Target, a carbonic anhydrase from Corallococcus (possibly one domain of it): MGRLWDYSSTHSRLAIEWNVQGERPAYLVLLGCSDIRMPTVWVAESPCVRAEGEGFVFTDKDVQIVFMYEFQFREDYHR
Starting antibody Fv, heavy chain and light chain: VH: EVQLVQSGAEVKKPGDSLKISCKGSGYTFTKRWIGWVRQKPGKGLEWMGIISPVSSRTRYSPSSLGQVSISVDKSISTAYLQWSSLKASDTAMYYCARTQVELLGYRLSAYMDYWGQGTLVTVSS VL: QSVLTQPPSVSAAPGQKVTISCSGSNSNYEKRFFSWYQQLPETAPKLLIYENNKRPSGIPDRFSGSKSGTSATLGITGLQTGDEADYYCGTNNYRSPDIVFGTGTKVTVL

Predicted starting complex, target first:
């Protein structure tokens, strides 16, 4: 299950929470987001991040987020 | 072409400080992480740590934590490995390597796709 | 720290196939991606395989990678004298970019 966890327009920072049965929640933090196409909650299928062009793209089915700087995988995240 | 060019060999004494460098070119420096790898004489590869050039966020191996400092100057596309007080056991070849970090499914993949030529550090009394 | 164990050495005649195993002792390795590196004498390592079985551009298809459970395998077919080198597997915790290298395998061409 993927979920919008936090968004900071000031820093263009987006945090996504993954909740996988049998594992602790994890957080993907995307820095420098410029094109965000996502529901607030969705069934995670095949999330991935790849470098493309001048930045990066997160995809998961119809979810697509373009970001410029980096991503961070965290086991904890405080809003 | 992607290149990582490291600073030249060093001969030092125990207690000396040292900062070695790794300059990246042929790619957007801030879009890839830089890792450091140690190879002691006659031994295998040992991962020391990694830095994100865009955020300066670092991670260290347990053996390197508190023993070295990894830093970056992104304005000149250069990463650094630094000791405040060298020991004889720090004698080794030190490599920097560009590290690709990807998310595939729920899992991170990290691998070192381009390597510097190495910097030999010799620490002897 | 967990150890990725490789055989210390393997050897074969030119043209033959060798395989190099890379084994972790922890069930956590089942979820990890593996990479392989070639270190020719007196040179820096070079990436041969990433994400278990993918070859970067410029690596001939006689190098192959596979993974089964907690073990990864590098295969080299058509062995050549220029393949004499040390070979290392590498992996990261699936939740961090921290890399651990295997113990290394010397390949000798007879």
């Amino acid at each position: 299950m993927g979920r919008l966890w936090d968004y900071s327009s000031t820093h263009s920072r987006l945090a996504i929470e993954w909740n996988v049965q049998g594992e602790r929640p994890a957080y993907l933090v995307l820095l420098g987001c410029s094109d965000i196409r996502m529901p607030t909650v969705w069934v995670a299928e095949s999330p991935c991040v790849r470098a493309e062009g001048e930045g990066f793209v997160f995809t998961d089915k119809d979810v697509q987020i373009v970001f410029m700087y980096e991503f961070q995988f965290r086991e904890d995240y405080h809003r | 072409e992607v290149q990582l060019v490291q600073s030249g060999a060093e001969v030092k004494k125990p207690g000396d400080s040292l900062k070695i460098s790794c300059k990246g070119s042929g790619y957007t420096f801030t879009k890839r992480w830089i890792g450091w790898v140690r190879q002691k004489p006659g031994k295998g590869l040992e991962w020391m740590g990694i830095i994100s050039p865009v955020s300066s966020r670092t991670r260290y191996s347990p053996s390197s934590l508190g023993q070295v400092s990894i830093s970056v100057d992104k304005s000149i596309s250069t990463a650094y490995l630094q000791w405040s007080s060298l020991k004889a056991s720090d004698t080794a070849m030190y490599y920097c390597a560009r590290t690709q970090v990807e998310l595939l499914g729920y899992r991170l993949s990290a691998y070192m796709d381009y390597w510097g030529q190495g910097t030999l550090v010799t620490v002897s009394s | 720290q967990s150890v990725l164990t490789q055989p210390p050495s393997v050897s074969a005649a030119p043209g033959q196939k060798v395989t190099i195993s890379c084994s972790g002792s922890n069930s956590n390795y089942e979820k990890r991606f593996f990479s392989w590196y070639q270190q020719l004498p007196e040179t820096a390592p070079k990436l041969l395989i990433y994400e278990n079985n993918k070859r970067p551009s410029g690596i001939p298809d006689r190098f192959s990678g596979s993974k089964s459970g907690t073990s990864a395998t590098l295969g080299i077919t058509g062995l050549q004298t220029g393949d004499e080198a040390d070979y290392y597997c590498g992996t990261n915790n699936y939740r961090s970019p921290d890399i651990v290298f295997g113990t290394g395998t010397k390949v000798t061409v007879l």

Residues were numbered sequentially along each chain shown. Carbonic anhydrases interconvert carbon dioxide and bicarbonate. The structures were computed models, and each change in binding was likewise predicted, not measured.

The antibody site on the target combined a nonpolar surface with a charged rim. W18, L28, V49, F71 and F73 supplied much of the nonpolar surface, while E23, E54, E70 and E75 supplied negative charge. In the starting model, heavy-chain L103 in CDR-H3 sat against target W18, L28, V49 and F71, and its backbone hydrogen-bonded with the backbone of V49. Heavy-chain CDR-H2 lay along target Y69, E70 and Q72. On the light chain, K31 paired with target E23 and R95 with target E75. The starting antibody was the first baseline.

The first design carried heavy-chain V54L in CDR-H2 with Q100E and E102I in CDR-H3. The set was worth a look, because it was predicted to impair binding to the target. V54 had packed on target Y69 and E70, E102 had only grazed F71, and Q100 had no steady contact. None of the new side chains was placed reliably, so the contacts gave no reason for the loss. The baseline stayed as it was.

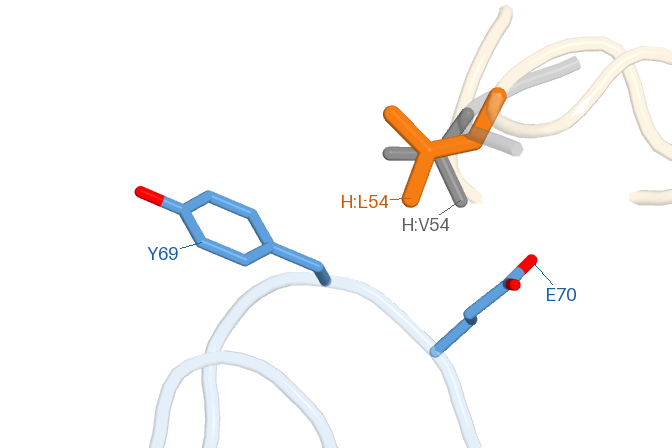
Heavy-chain V54L beside target Y69 and E70, with the old side chain in gray, the new one in orange and target residues in blue. Only one of the repeated predictions is pictured each time, with dashes for its possible hydrogen bonds; some don't hold up in repeat predictions, and the text doesn't count them.

The next design changed one light-chain residue in CDR-L3, R95Y. Annotation for R95Y: predicted affinity-reducing. R95 had formed a salt bridge with target E75, hydrogen-bonded to the backbone of R24 and packed on F73. The position of Y95 was uncertain, but tyrosine has no positive charge with which to replace the salt bridge, a likely contributor to the loss. R95 was retained.

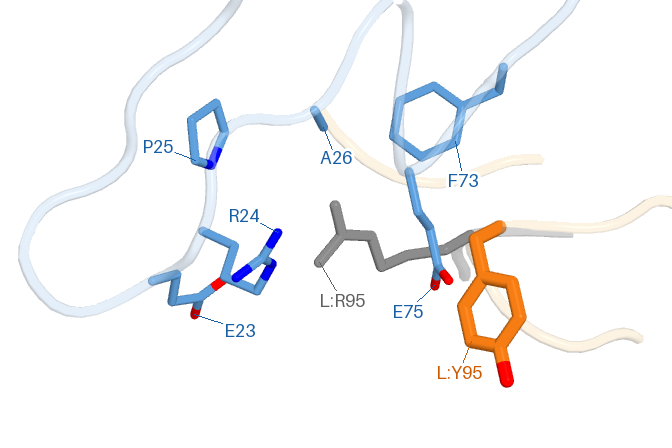
Light-chain R95Y near target E23, R24, P25, A26, F73 and E75.

Heavy-chain V54Y was then tested alone in CDR-H2. Following V54Y, this binder was predicted to bind the target more strongly. V54 had packed on target Y69 and E70; Y54 kept both contacts and added L31. Heavy-chain L103 also gained contacts with target P47, C48 and F58. The larger aromatic side chain probably helped by covering more of the surface. V54Y was carried into the new baseline.

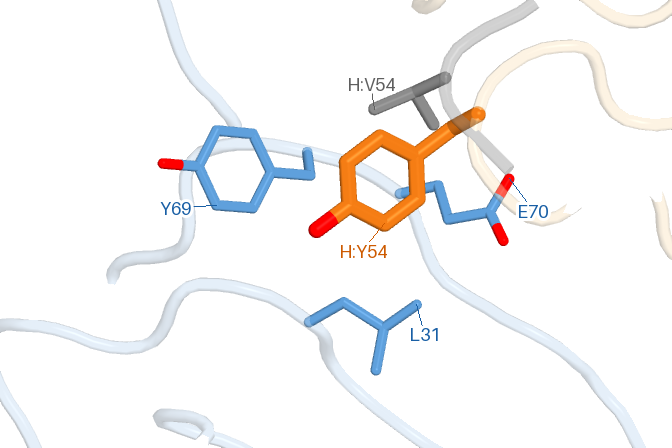
Heavy-chain V54Y against target L31, Y69 and E70.

Another design combined heavy-chain W33F in CDR-H1, Y54D in CDR-H2 and L103I in CDR-H3. Introduced into the baseline, the set produced a large predicted loss in binding. W33 had made only slight contact with target E70 and F71, whereas Y54 had covered L31, Y69 and E70, and L103 had packed broadly from W18 to F71. No replacement had a dependable position. Placing an acid at 54, near target E70, may have been unfavorable, but the edits were not separated. All three were dropped.

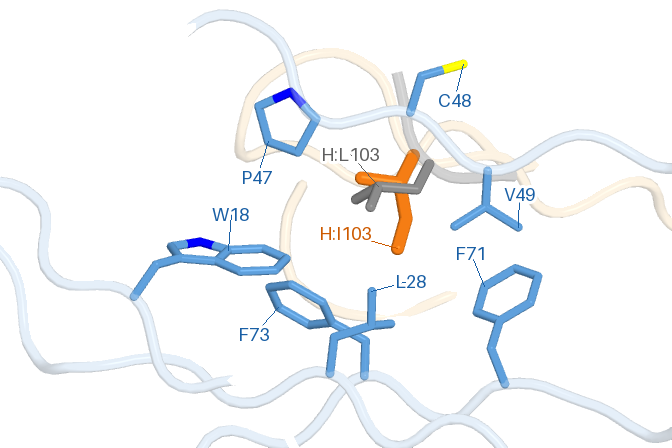
Heavy-chain L103I near target W18, L28, P47, C48, V49, F71 and F73.

Heavy-chain Y106E, in CDR-H3, was the next single edit. It was worth a look, because it was predicted to leave binding to the target about the same. Y106 had packed on target W18, V20, A44 and P47; E106 kept only W18 and P47. Light-chain R95 also lost its hydrogen bond to the backbone of target P25. The tyrosine's wider contact was apparently not essential. The baseline kept Y106.

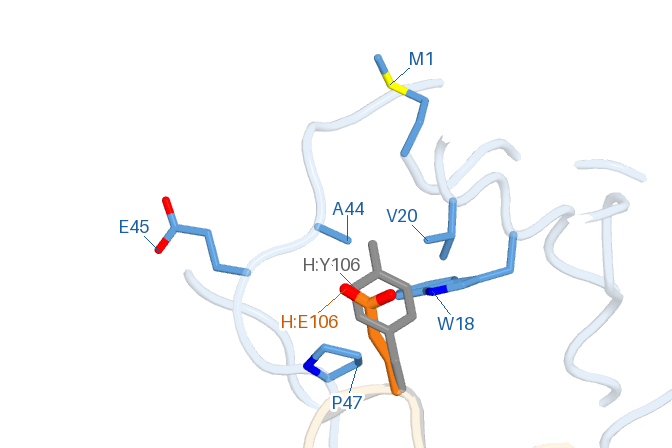
Heavy-chain Y106E near target M1, W18, V20, A44, E45 and P47.

Heavy-chain L103N and G105V, both in CDR-H3, were then joined with light-chain R95N in CDR-L3. Annotation for the set: predicted to be strongly affinity-reducing. L103 had filled a nonpolar area around target V49 and F71, G105 had shared a backbone hydrogen bond with P47, and R95 had paired with E23 and E75. The new side chains were not confidently resolved. Swapping leucine for polar asparagine and removing arginine's charge could both have hurt. None of the edits was kept.

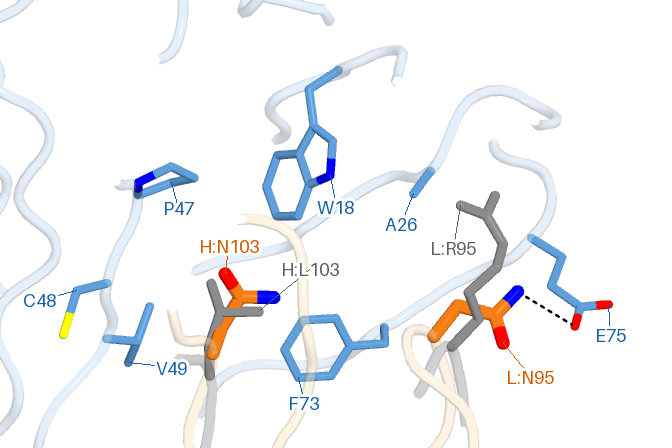
Heavy-chain L103N and light-chain R95N near target W18, A26, P47, C48, V49, F73 and E75.

The following design contained heavy-chain R57S in CDR-H2 with L103I and L108G in CDR-H3. Following these edits, this binder was predicted to bind the target much more weakly. R57 had packed on target Q72 while lying near the like-charged R74, L103 had covered the central nonpolar surface, and L108 had packed on F71 and F73. The replacements could not be located with confidence. Glycine's lack of a side chain at 108 probably cost nonpolar contact, though its share of the loss was unknown. The baseline was unchanged.

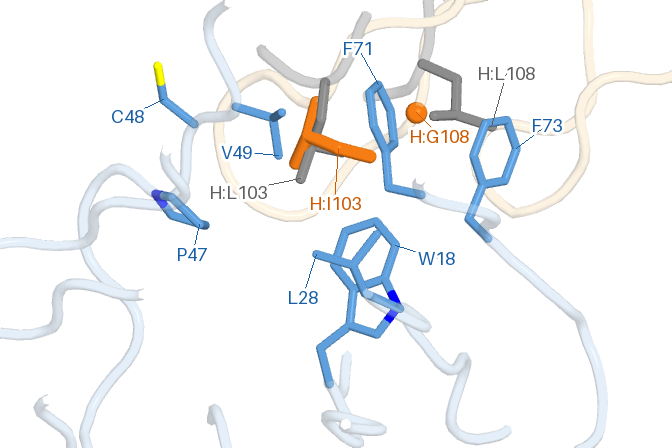
Heavy-chain L103I and L108G near target W18, L28, P47, C48, V49, F71 and F73.

Heavy-chain R32M, in CDR-H1, was tested by itself. Introduced into the baseline, R32M produced no clear net change in predicted binding. Neither R32 nor M32 held a steady target contact, which fits the small effect. Elsewhere, heavy-chain L103 lost its packing on target C48 and F58. R32 remained in the baseline.

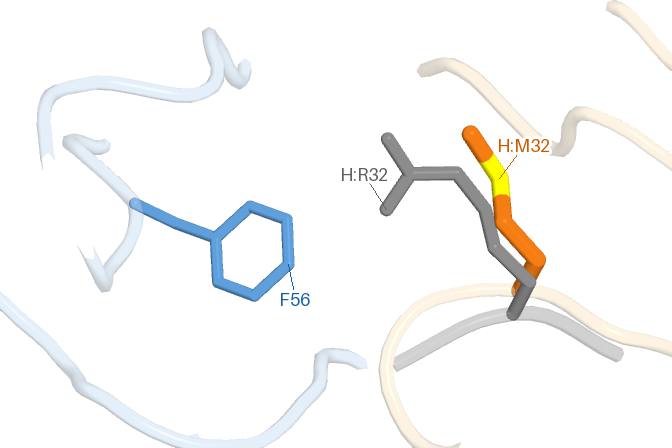
Heavy-chain R32M near target F56.

The next set was heavy-chain T30I in CDR-H1, R57N in CDR-H2 and L103Y in CDR-H3. It was worth a look, because it was predicted to impair binding to the target. T30 had only brushed target Y69, and I30 settled on nothing. N57 lost the contact R57 had made with Q72. Y103 retained much of the leucine's packing and the backbone hydrogen bond with V49, while adding a hydrogen bond to W18 and contact with F73. The shorter side chain at 57 may have contributed, but the combination left this unresolved. The set was not carried forward.

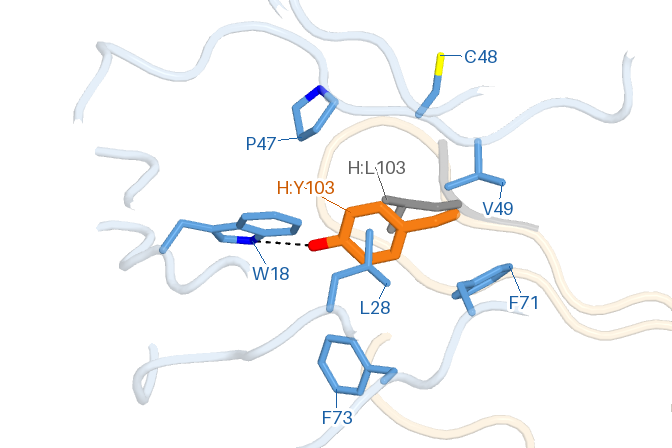
Heavy-chain L103Y near target W18, L28, P47, C48, V49, F71 and F73.

Heavy-chain R32Y in CDR-H1, Y54I in CDR-H2 and L104I in CDR-H3 formed another design. Annotation for the set: predicted to be strongly affinity-reducing. R32 had no steady contact, Y54 had packed on target L31, Y69 and E70, and L104 had only lightly met P47 and C48. The new contacts were too uncertain to interpret. Loss of the aromatic ring at 54 was a plausible factor, not an isolated cause. The baseline kept all three original residues.

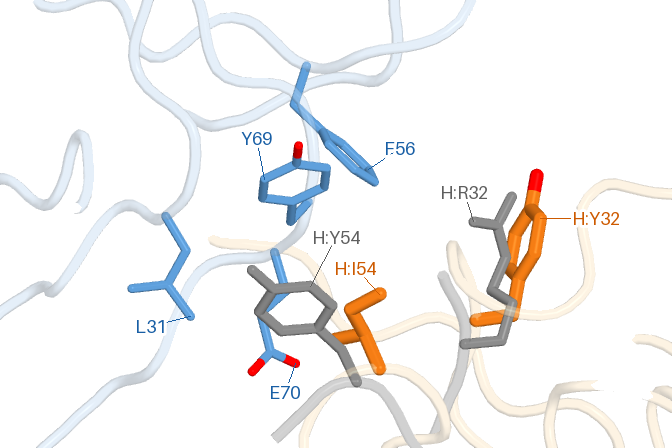
Heavy-chain Y54I and R32Y near target L31, F56, Y69 and E70.

Three CDR-H3 edits followed on the heavy chain: E102L, G105N and Y106G. Following them, this binder was predicted to bind the target much more strongly. E102 had barely met target F71, but L102 packed on R50. N105 kept the backbone hydrogen bond with P47 and added one to S46. G106 gave up the tyrosine's packing on W18, V20, A44 and P47, but made a backbone hydrogen bond with P47. The added polar contact at 105 may have helped; the individual effects were not separated. All three edits entered the new baseline.

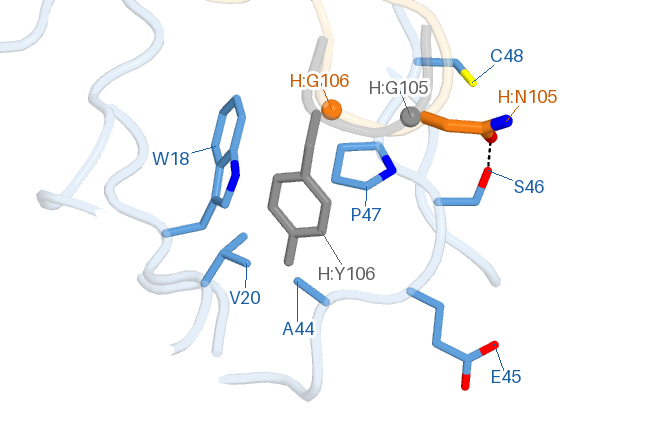
Heavy-chain Y106G and G105N near target W18, V20, A44, E45, S46, P47 and C48.

Heavy-chain L102V and G106P in CDR-H3 were paired with light-chain R95K in CDR-L3. Introduced into the baseline, the set produced a large predicted loss in binding. L102 had packed on target R50, G106 had shared its backbone hydrogen bond with P47, and R95 had bridged E23 and E75. The replacements were poorly defined. Proline lacks the backbone N–H of glycine, which may have disfavored the bond at 106. The set was discarded.

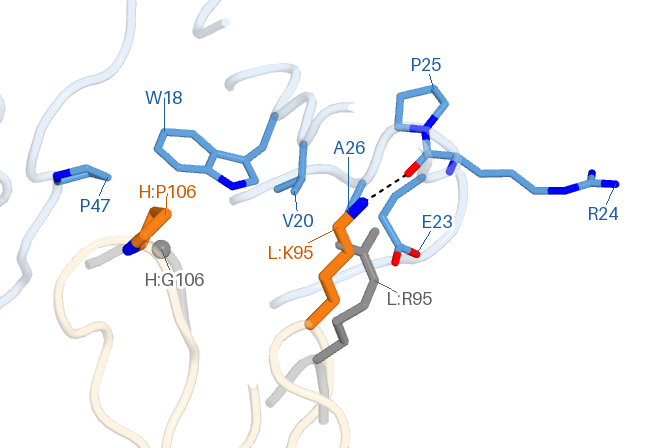
Light-chain R95K and heavy-chain G106P near target W18, V20, E23, R24, P25, A26 and P47.

Heavy-chain T30E in CDR-H1 and S109N in CDR-H3 were then combined with light-chain N28D in CDR-L1. The set was worth a look, because it was predicted to improve binding to the target. T30 had barely met target Y69, whereas E30 packed on it; neither 109 nor light-chain 28 had a steady contact before or after. Heavy-chain K31 also gained Y69, W33 gained E70, and Y54 gained a hydrogen bond to H11, although Y54 lost E70 and L103 lost W18. The longer side chain at 30 may have helped. All three edits were carried forward.

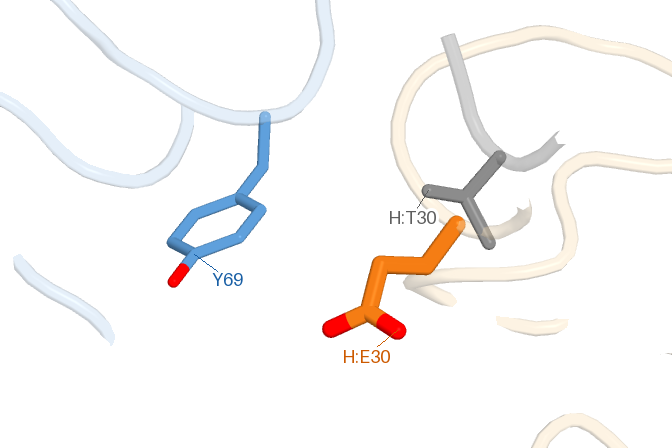
Heavy-chain T30E beside target Y69.

Light-chain K31R, in CDR-L1, was tested alone. Annotation for K31R: predicted to be strongly affinity-reducing. Both K31 and R31 formed a salt bridge with target E23, so this contact did not explain the size of the loss. Heavy-chain W33 lost packing on target E70, Y54 lost its hydrogen bond to H11, and the S55 backbone lost its bond to E70. K31 stayed in the baseline.

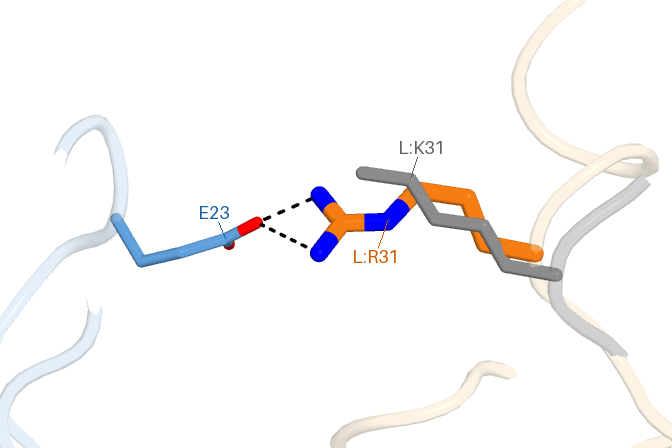
Light-chain K31R beside target E23.

A CDR-H2 design joined heavy-chain Y54R, S55G and R57Y. Following these edits, this binder was predicted to bind the target much more weakly. Y54 had contacted target L31 and Y69 and hydrogen-bonded to H11; R54 kept only Y69. S55 had formed side-chain and backbone hydrogen bonds to E70, but G55 had no steady contact. Y57 retained packing on Q72 and R74. Loss of the serine hydroxyl probably weakened the polar contact with E70. The baseline was retained.

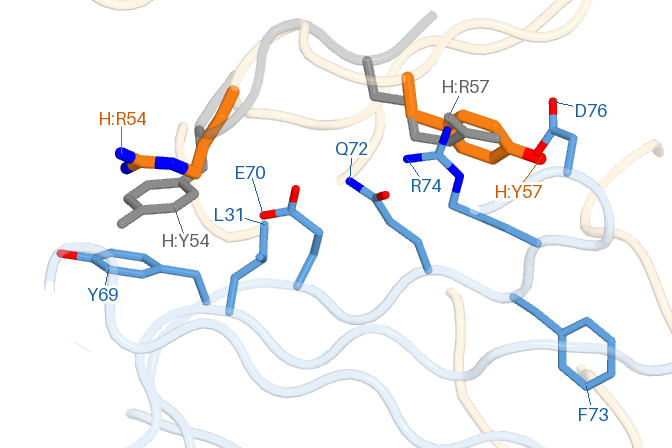
Heavy-chain R57Y and Y54R near target L31, Y69, E70, Q72, F73, R74 and D76.

Heavy-chain W33Y in CDR-H1 was combined with L103F and N105S in CDR-H3. Introduced into the baseline, the set produced a large predicted loss in binding. W33 had packed on target E70; Y33 instead hydrogen-bonded to the backbone of F71. F103 gained L28 but lost C48, while S105 preserved the contacts with S46 and P47. Y54 also lost its bond to H11. The local contacts gave no clear reason for so large a loss. None of the edits was adopted.

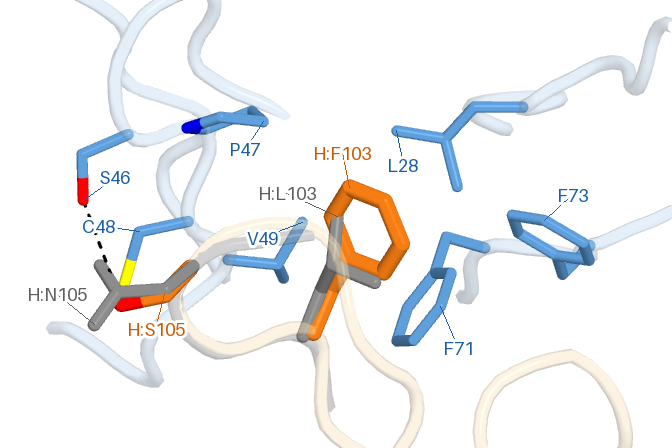
Heavy-chain L103F and N105S near target L28, S46, P47, C48, V49, F71 and F73.

The next design held heavy-chain K31Q in CDR-H1, Y54N in CDR-H2 and L103I in CDR-H3. It was worth a look, because it was predicted to impair binding to the target severely. K31 had a salt bridge with target E54; Q31 kept a hydrogen bond to that residue's backbone and added one to the backbone of M68. N54 kept Y69 but lost L31 and H11, and I103 lost P47 and F73 while gaining L28. Neutral glutamine could not preserve the salt bridge, a possible part of the loss. The baseline did not change.

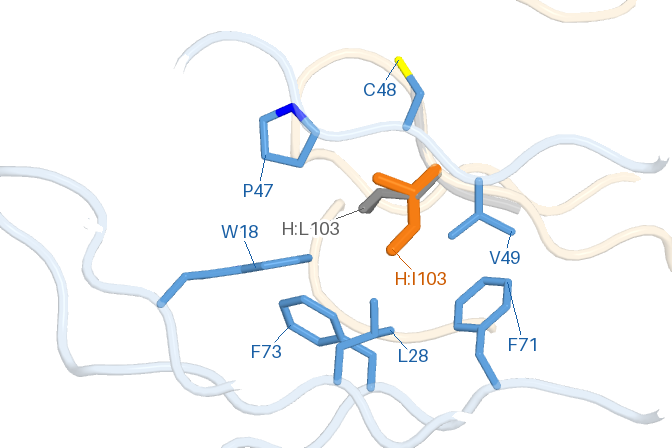
Heavy-chain L103I near target W18, L28, P47, C48, V49, F71 and F73.

Another design combined heavy-chain Y54N in CDR-H2 with L103I and N105G in CDR-H3. Annotation for the set: predicted to be strongly affinity-reducing. N54 replaced the tyrosine's contacts with target H11, L31 and Y69 by packing on E70. I103 kept most of the leucine's contacts, and G105 kept the backbone bond with P47 but lost the one to S46. The smaller side chain at 54 probably gave up useful surface. The set was rejected.

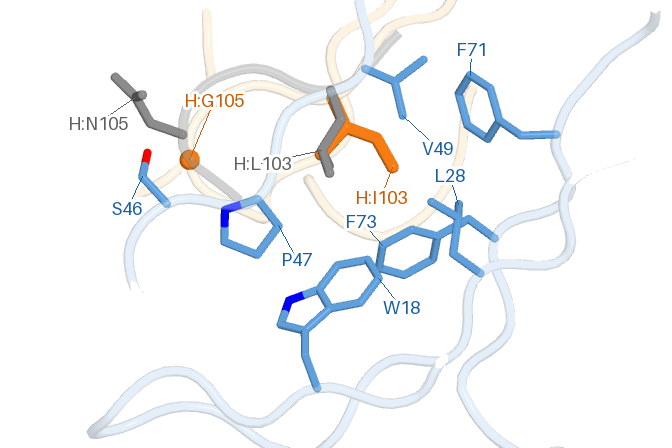
Heavy-chain L103I and N105G near target W18, L28, S46, P47, V49, F71 and F73.

The overall best was therefore the baseline carrying heavy-chain T30E, V54Y, E102L, G105N, Y106G and S109N, plus light-chain N28D. Its predicted binding was far stronger than that of the starting antibody.

Best design, heavy chain and light chain: VH: EVQLVQSGAEVKKPGDSLKISCKGSGYTFEKRWIGWVRQKPGKGLEWMGIISPYSSRTRYSPSSLGQVSISVDKSISTAYLQWSSLKASDTAMYYCARTQVLLLNGRLNAYMDYWGQGTLVTVSS VL: QSVLTQPPSVSAAPGQKVTISCSGSNSDYEKRFFSWYQQLPETAPKLLIYENNKRPSGIPDRFSGSKSGTSATLGITGLQTGDEADYYCGTNNYRSPDIVFGTGTKVTVL

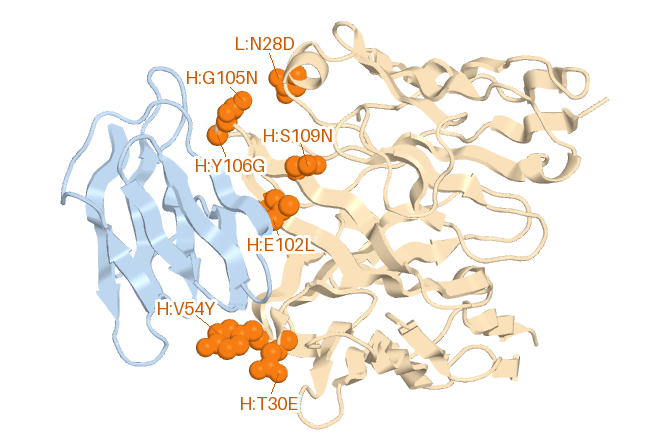
The whole complex, with the target in pale blue, the binder in pale orange and side chains that differ from the start as orange spheres.

For this target, the predictions favored a broad aromatic side chain at heavy-chain 54, facing L31 and Y69. The gain from V54Y was isolated; the losses with other residues there came in combinations. They also favored leucine at heavy-chain 103 against P47, V49, F71 and F73. Isoleucine, asparagine, tyrosine and phenylalanine all appeared in weaker designs, but never alone.

Around target S46 and P47, the favored arrangement was asparagine at heavy-chain 105 and glycine at 106, with leucine at 102 near R50. These arrived together, so their separate values remain uncertain. Serine at heavy-chain 55 and lysine at 31 suited the acidic E70 and E54, respectively, though their replacements were also tested only in sets.

On the light chain, the predictions favored arginine at 95, near E23 and E75, and lysine at 31, near E23. R95Y and K31R each weakened predicted binding alone, and K31R showed that keeping the charge was not sufficient. The main things to avoid were losing the positive charge at light-chain 95, shrinking the aromatic side chain at heavy-chain 54, and assuming that a preserved contact guarantees preserved binding.